# Refining a nanobody against a Desulfurococcus protein

The starting design is a 115-residue nanobody that rests mainly through its CDR2 and CDR3 loops on a putative DNA-binding protein from Desulfurococcus amylolyticus. All structures and outcomes here are predictions, with no experimental measurements behind them.

Target sequence: MNGFKGHGCRKGWRGGRPPVPRRVEFFYGNIVFIPSTLYFQHSVFNGIVLFHDELEAFRLAYLEGLNVREASARMNVSEATYWRILDSARRKIAEALAYTKPIIILPREPPRETPPDIEGDEKKS

Starting nanobody: QVQLQESGGGLVQAGGSLRLSCAVSGISVSSLINYWYRQAPGKQRELVAIIFGGNVILYADSAKGRFTISRDNTKNTVYLQMDNLKPEDTAVYYCNAYRRKRYYWGQGTQVTVSS

The predicted pose of the binder on its target:
């Protein structure tokens, strides 16, 4: 967990209270998948950005097998919003695989600062 | 202690160039995924470019063909060369790095492009 539940877009706040962020249960961090055929070429690519919420929706549907009602509740979004997130994830993954593009996994809003409690939790590798 | 410090921002006429630098201390830049982000007034922070692994570079569409990200491992510094600047490139530019579940940010450097 990144120290806060989800990270909402600044623009999404309405009605005089902060927007309720999309819930993402996993900390995915930043990951890059590079097709091996591209790894040995020039280093400049057109990659597909898959955001943490998109990957979460994809995981809930296909690894946990949740229906739209269950998954939207888990992510704290409407069913309509969950469907749009999942549809975006599916289209991005299909494009990356079909057209041999890197997939870049990023938070939609990366944290502005390192959370205060994370410094002692560093894994050695 | 890992620290990132941007420099090289300023005021430039449209069509001009600037080179931003991100000096990194406390860790080798070669062990990081390095990012440039920017945030224009009233907009969300957006990705500009990524460099990692020494030979993998990705650009956002708005930066492609005009901006070049690079690293100098001897100086432990990440660069963003910005050419053919347009008023819509006006923003605070942030150096960012990610490693082992930790995010590192610089303080940002202002780039202002006048017409």
């Amino acid at each position: 967990m990144n120290g806060f539940k989800g990270h909402g877009c600044r623009k999404g706040w309405r009605g005089g209270r902060p927007p309720v962020p999309r819930r993402v249960e996993f900390f995915y961090g930043n990951i890059v998948f590079i097709p091996s055929t591209l790894y040995f070429q020039h280093s400049v690519f057109n990659g597909i950005v898959l955001f943490h919420d998109e990957l979460e929706a994809f995981r809930l549907a296909y690894l946990e097998g949740l229906n739209v009602r269950e998954a939207s509740a888990r992510m704290n979004v409407s069913e309509a919003t969950y469907w749009r997130i999942l549809d975006s994830a599916r289209r991005k993954i299909a494009e990356a695989l079909a057209y041999t593009k890197p997939i870049i996994i990023l938070p939609r809003e990366p944290p502005r600062e390192t959370p205060p409690d994370i410094e002692g939790d560093e894994k050695k590798s | 202690q890992v620290q990132l410090q941007e420099s090289g921002g300023g005021l430039v006429q449209a069509g001009g160039s600037l080179r931003l630098s991100c000096a990194v201390s406390g860790i080798s830049v070669s062990s990081l995924i390095n990012y440039w982000y920017r945030q224009a007034p009233g907009k969300q922070r957006e990705l500009v470019a990524i460099i990692f692994g020494g030979n993998v570079i990705l650009y956002a569409d708005s930066a492609k063909g005009r901006f070049t990200i690079s690293r100098d491992n001897t100086k432990n510094t990440v660069y963003l060369q910005m050419d053919n600047l347009k008023p819509e490139d006006t923003a605070v530019y942030y150096c960012n790095a990610y490693r082992r579940k930790r995010y590192y940010w610089g303080q940002g450097t202002q780039v202002t492009v006048s017409s």

Numbering is sequential along each chain, and residues are the binder's unless introduced as the target's. In CDR2, I57 pairs its backbone with target F45, amid hydrophobic contacts. In CDR3, Y98 and Y103 gather around target F27 and N30, while framework W105 lies against target P110, P111 and R112. Each design modifies the reference, the best design so far.

## Design 1

Problem. R102 in CDR3 rests against target E119. Is R102→K predicted to be harmful or helpful to the complex?

Solution. Neither; roughly neutral, so the reference stands. K102 keeps the positive charge but only grazes target T114, suggesting that the old contact contributes little.

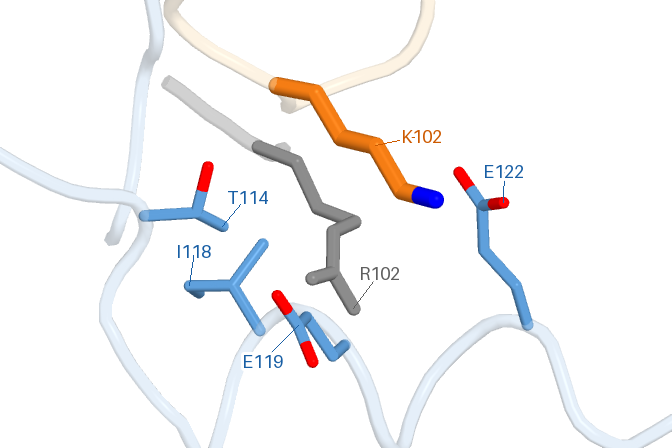
R102→K, with the old side chain gray, the new one orange, and target T114, I118, E119 and E122 blue. Throughout, dashed lines are the polar contacts of just the one model drawn; only those that persist from model to model count as bonds in the text.

## Design 2

Problem. Y35 in CDR1 hydrogen-bonds to target N30 and touches target L106. In CDR2, V56 meets target I34 and F45, and L58 meets target F45 and I104. Plainly, does Y35→F + V56→N + L58→Y help or harm predicted binding?

Solution. Neither, really; the reference stays. In a shifted pose, F35 keeps target L106 but lacks the hydrogen-bonding hydroxyl, N56 meets target P102, and Y58 meets target V49. Gains and losses may cancel.

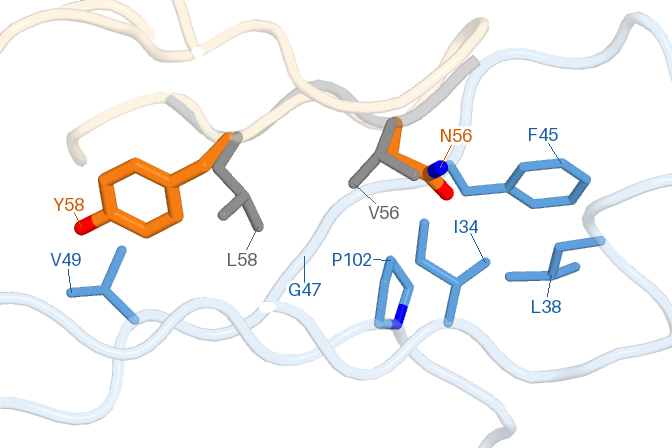
V56→N + L58→Y near target F45, V49 and P102, with the old binder overlaid on the new pose.

## Design 3

Problem. Y103 in CDR3 contacts target F27, P107 and P111 and hydrogen-bonds to target N30 and T114. Should we expect Y103→G to boost binding?

Solution. No, expect a decline. G103 holds no lasting contact, the pose moves, and Y35 and W105 each lose a hydrogen bond. The ring probably anchors this region, and Y103 stays.

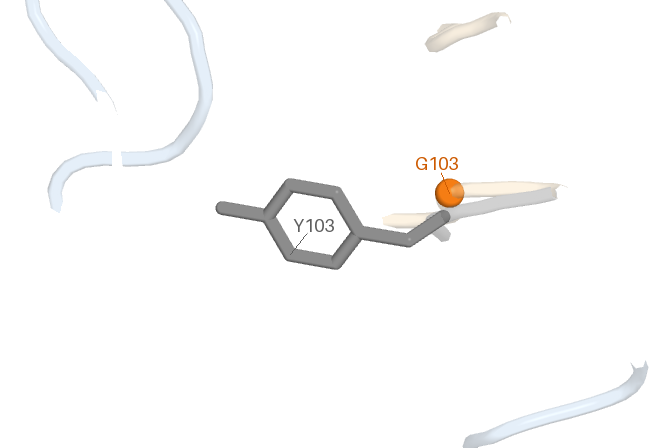
Y103→G, with the old binder overlaid on the new pose and no target residue near enough to draw.

## Design 4

Problem. F52 in CDR2 touches target V32. In CDR3, Y98 covers target F27, G29 and N30, while R100 skims target E122. Would F52→Y + Y98→H + R100→I make a stronger or weaker predicted binder?

Solution. Weaker, so none is kept. The pose shifts, Y52 adds target I34, and I100 brushes target G29. H98 bonds to the backbone of target N30 but loses target F27. Its smaller ring may matter, though no replacement is isolated.

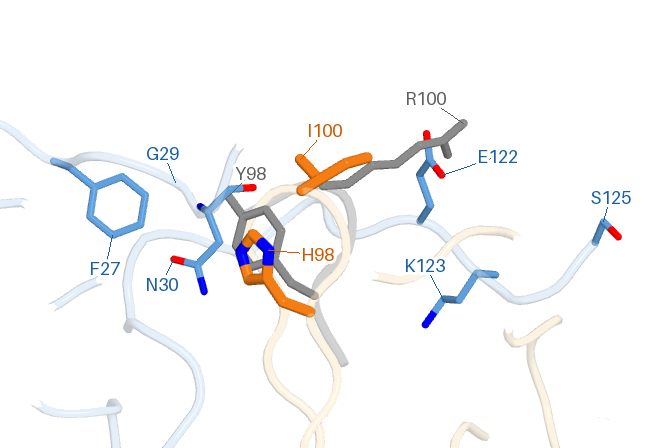
Y98→H + R100→I near target F27, G29, N30 and E122.

## Design 5

Problem. Y98 lies over target F27, G29 and N30. True or false: compared with the reference, Y98→R changes predicted binding very little?

Solution. False; predicted binding deteriorates, and Y98 remains. R98 keeps target G29 and N30 but loses F27, while Y103 leaves target P107. A flexible, charged chain probably supports this cluster less well than a ring.

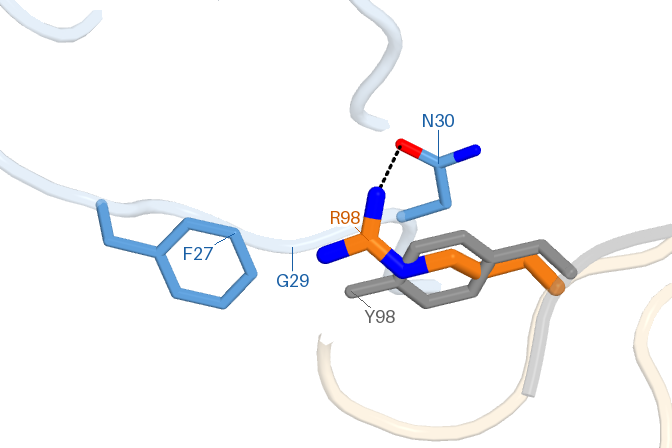
Y98→R beside target F27, G29 and N30.

## Design 6

Problem. F52 in CDR2 leans on target V32. Is F52→H expected to be harmful or helpful?

Solution. Neither; the reference is unchanged. H52 still touches target V32 in a shifted pose, so a strongly hydrophobic ring seems unnecessary here.

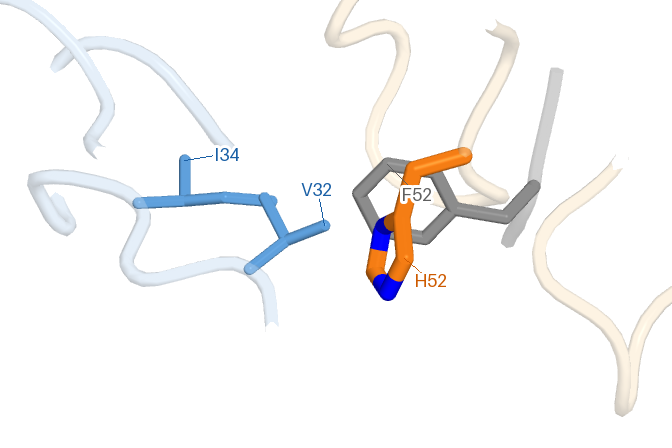
F52→H beside target V32 and I34.

## Design 7

Problem. Y59 in CDR2 contacts target V44. Put plainly, does Y59→H help or harm modelled binding?

Solution. Neither, really, so Y59 stays. H59 keeps that contact and pairs its backbone with target F45, but R102 and Y103 lose some packing, perhaps offsetting the gain.

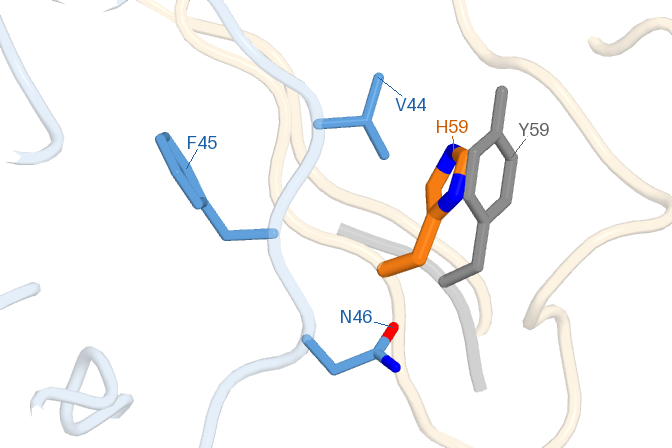
Y59→H beside target V44, F45 and N46.

## Design 8

Problem. L58 in CDR2 sits against target F45 and I104. Should we expect L58→W to boost binding?

Solution. Yes, a boost is predicted, and this becomes the reference. The pose shifts: W58 settles on target strand residue V49, N55 pairs its backbone with target F45, and V56 reaches target P102. The broad indole probably favors a better seating of the whole loop.

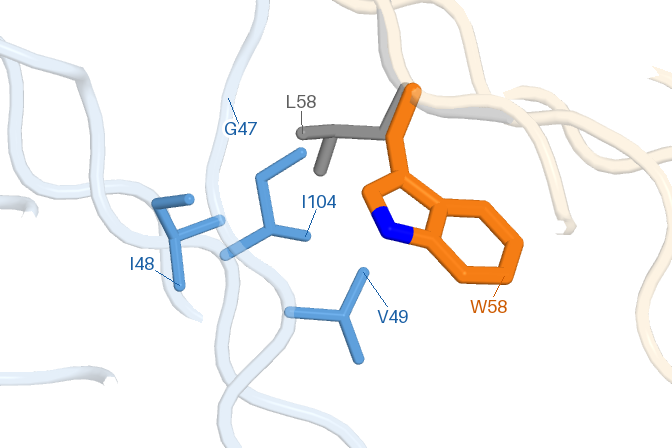
L58→W near target G47, I48, V49 and I104, with the old binder overlaid on the new pose.

## Design 9

Problem. I33 in CDR1 now touches target N30 and V32, and F52 touches target V32 and I34. I57 contacts target V44 and pairs its backbone with target F45 and G47. Would I33→R + F52→L + I57→Q give stronger or weaker computed binding?

Solution. Neither; it is comparable and is not adopted. R33 bonds to the backbone of target N30, and L52 meets target V32 and I104. Q57 preserves the old contacts, plausibly because backbone pairing accepts varied side chains.

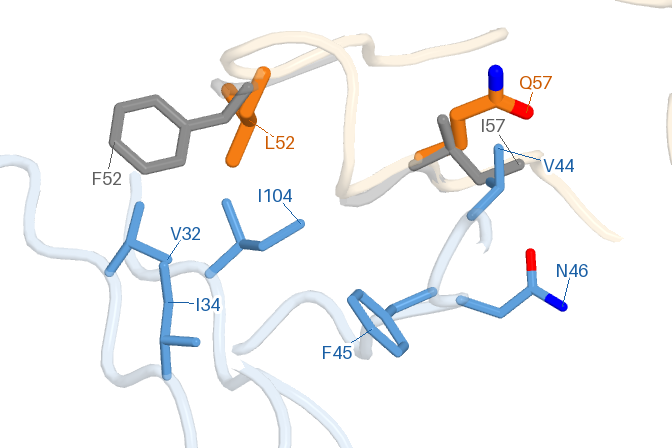
F52→L + I57→Q near target V32, V44, F45 and I104.

## Design 10

Problem. Y103 now contacts target N30, P107, P110 and P111, with hydrogen bonds to target N30 and T114. True or false: Y103→F changes predicted binding very little?

Solution. True, and the reference holds. F103 retains only packing against target N30 and P111. Given the decline with glycine, the ring appears to matter more than its hydroxyl.

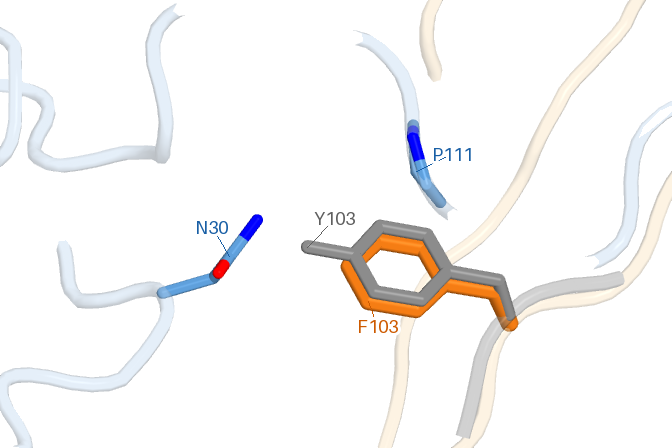
Y103→F beside target N30 and P111, with the old binder overlaid on the new pose.

## Design 11

Problem. Y35 hydrogen-bonds to target N30 and rests on target L106. Is Y35→R harmful or helpful to the modelled complex?

Solution. Roughly neutral, so Y35 remains. R35 also bonds to target N30 but gives up the packing, which appears dispensable or offset by new backbone pairing between Y103 and target T114.

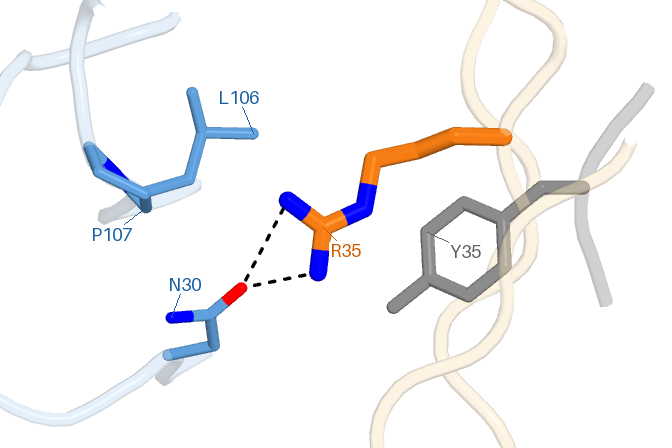
Y35→R near target N30, L106 and P107.

## Design 12

Problem. I57 in CDR2 touches target V44, its backbone paired with target F45 and G47. Plainly, does I57→L help or harm predicted binding?

Solution. It helps, and L57 joins the reference. It keeps the backbone bond to target G47 and now nestles against target V32, I34, P102 and I104. Branching farther from the backbone may let leucine fit this hydrophobic patch better.

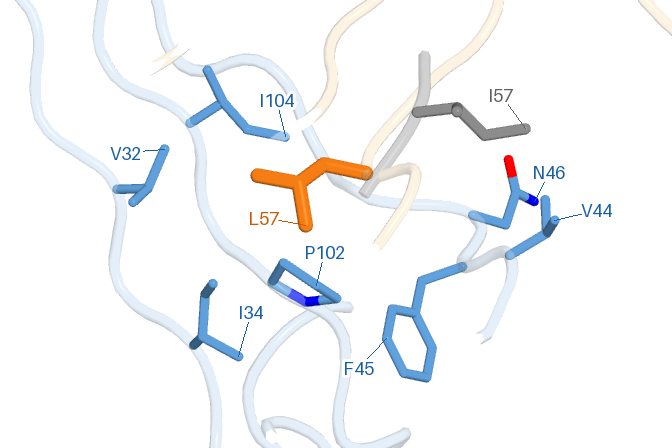
I57→L among target V32, I34, V44, P102 and I104.

## Design 13

Problem. G53 in CDR2 only grazes target Y39 and H42. Should we expect G53→L to boost binding?

Solution. No, expect a decline; G53 stays. L53 scarcely reaches target I34, N55 trades a hydrogen bond with target Y39 for one with target F45, and Q44 loses its bond to target E109. Glycine may permit a loop shape that leucine disturbs.

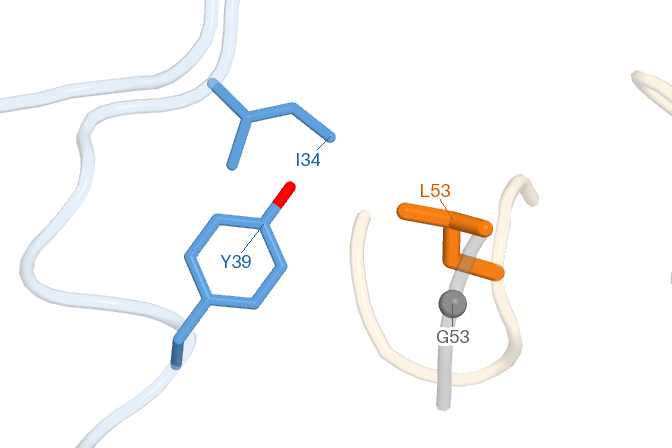
G53→L near target I34 and Y39.

## Design 14

Problem. Y98 now lies against target G29 and N30. If Y98→Q were made, would you predict a stronger or weaker binder?

Solution. Far weaker, so Y98 is retained. Q98 hydrogen-bonds to both backbone and side chain of target N30, but leaves target G29, and Y35 loses its hold on target N30. New polar bonds apparently cannot replace the ring's flat surface, and may compete with existing ones.

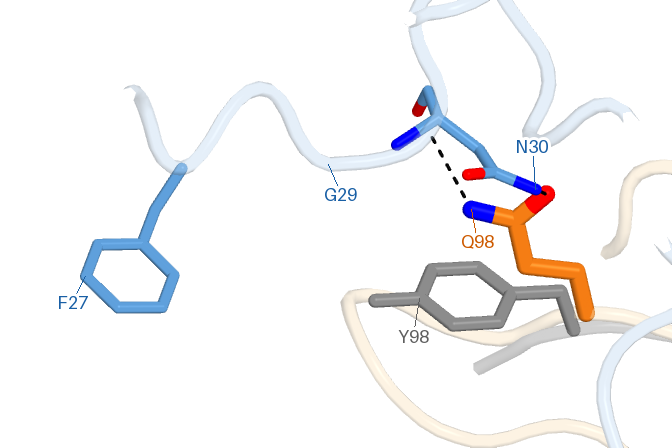
Y98→Q beside target F27, G29 and N30.

## Design 15

Problem. Y103 hydrogen-bonds to target N30 and contacts target N30, P111 and P115. True or false: Y103→H changes computed binding very little?

Solution. False; computed binding deteriorates, and Y103 stays. H103 keeps target P111 and makes a backbone hydrogen bond to target T114, but loses target N30 and P115. Since phenylalanine is tolerated, histidine is probably too small or polar for this proline-rich surface.

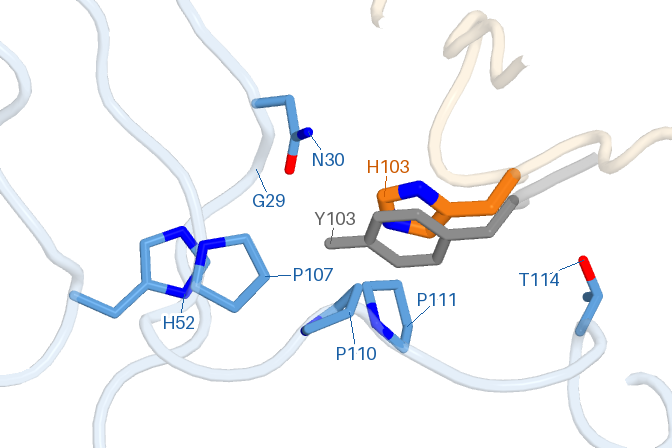
Y103→H near target N30, P107, P110, P111 and T114.

## Design 16

Problem. I33 touches target V32, F52 covers target V32 and I34, and R102 skims target D117, E119 and E122. Is I33→Q + F52→S + R102→Y predicted to be harmful or helpful?

Solution. Helpful; all three enter the reference. Q33 rests on target N30 and bonds to its backbone, S52 hardly reaches target V32, and Y102 lies against target E122. The amide bond and new ring contact may outweigh the lost packing, but no single replacement can be credited.

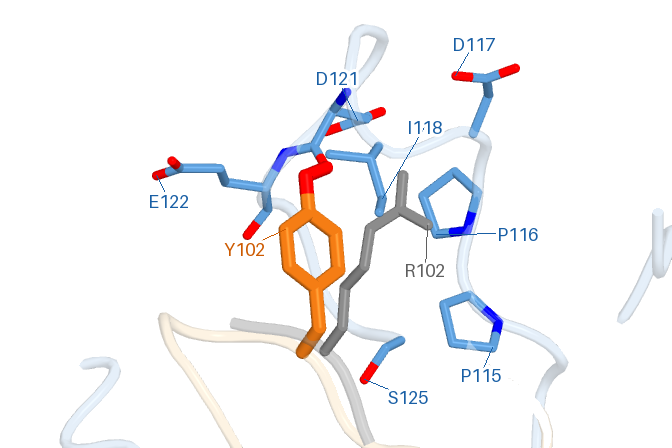
R102→Y near target D117, I118 and E122.

## Design 17

Problem. Q33 bonds to the backbone of target N30, W58 contacts target V49, and Y102 contacts target E122. Plainly, does Q33→E + W58→Y + Y102→R help or harm predicted binding?

Solution. It harms, and the reference stands. E33 merely brushes target N30 and V32, Y58 still meets target V49, and R102 meets target I118. Glutamate lacks glutamine's hydrogen-bond donor and tyrosine offers less surface than tryptophan, but the three effects cannot be separated.

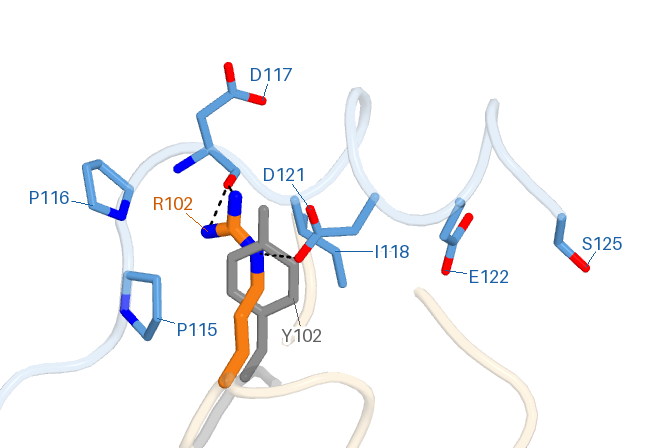
Y102→R near target D117, I118 and E122.

## What this target wants

The best overall is design 16, carrying I33→Q + F52→S + I57→L + L58→W + R102→Y. It is predicted to bind far better than the start, with a confidently modelled interface.

Final sequence: QVQLQESGGGLVQAGGSLRLSCAVSGISVSSLQNYWYRQAPGKQRELVAIISGGNVLWYADSAKGRFTISRDNTKNTVYLQMDNLKPEDTAVYYCNAYRRKYYYWGQGTQVTVSS

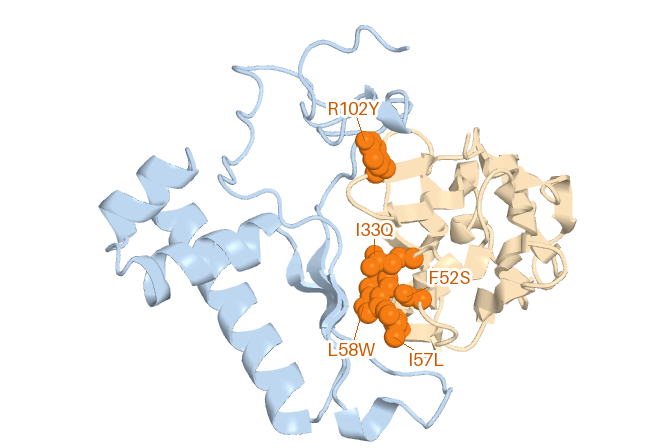
The final complex, with the target pale blue, the binder pale orange and side chains that differ from the start as orange spheres.

In CDR2, the predictions favor backbone pairing with target F45 and G47, supported by hydrophobic side chains: leucine at 57 against target V32 and I104, and tryptophan at 58 against target V49. In CDR3, they favor tyrosine at 98 over target G29 and N30, and tyrosine or phenylalanine at 103 against target N30 and P111. Framework Y37 and W105 also contact the target's proline-rich loop, though neither is varied.

Q33, S52 and Y102 are favored as a group, while positions 35, 52 and 59 tolerate some change. The predictions argue against leucine at 53, glycine or histidine at 103, and arginine or especially glutamine at 98, even when a replacement brings new hydrogen bonds.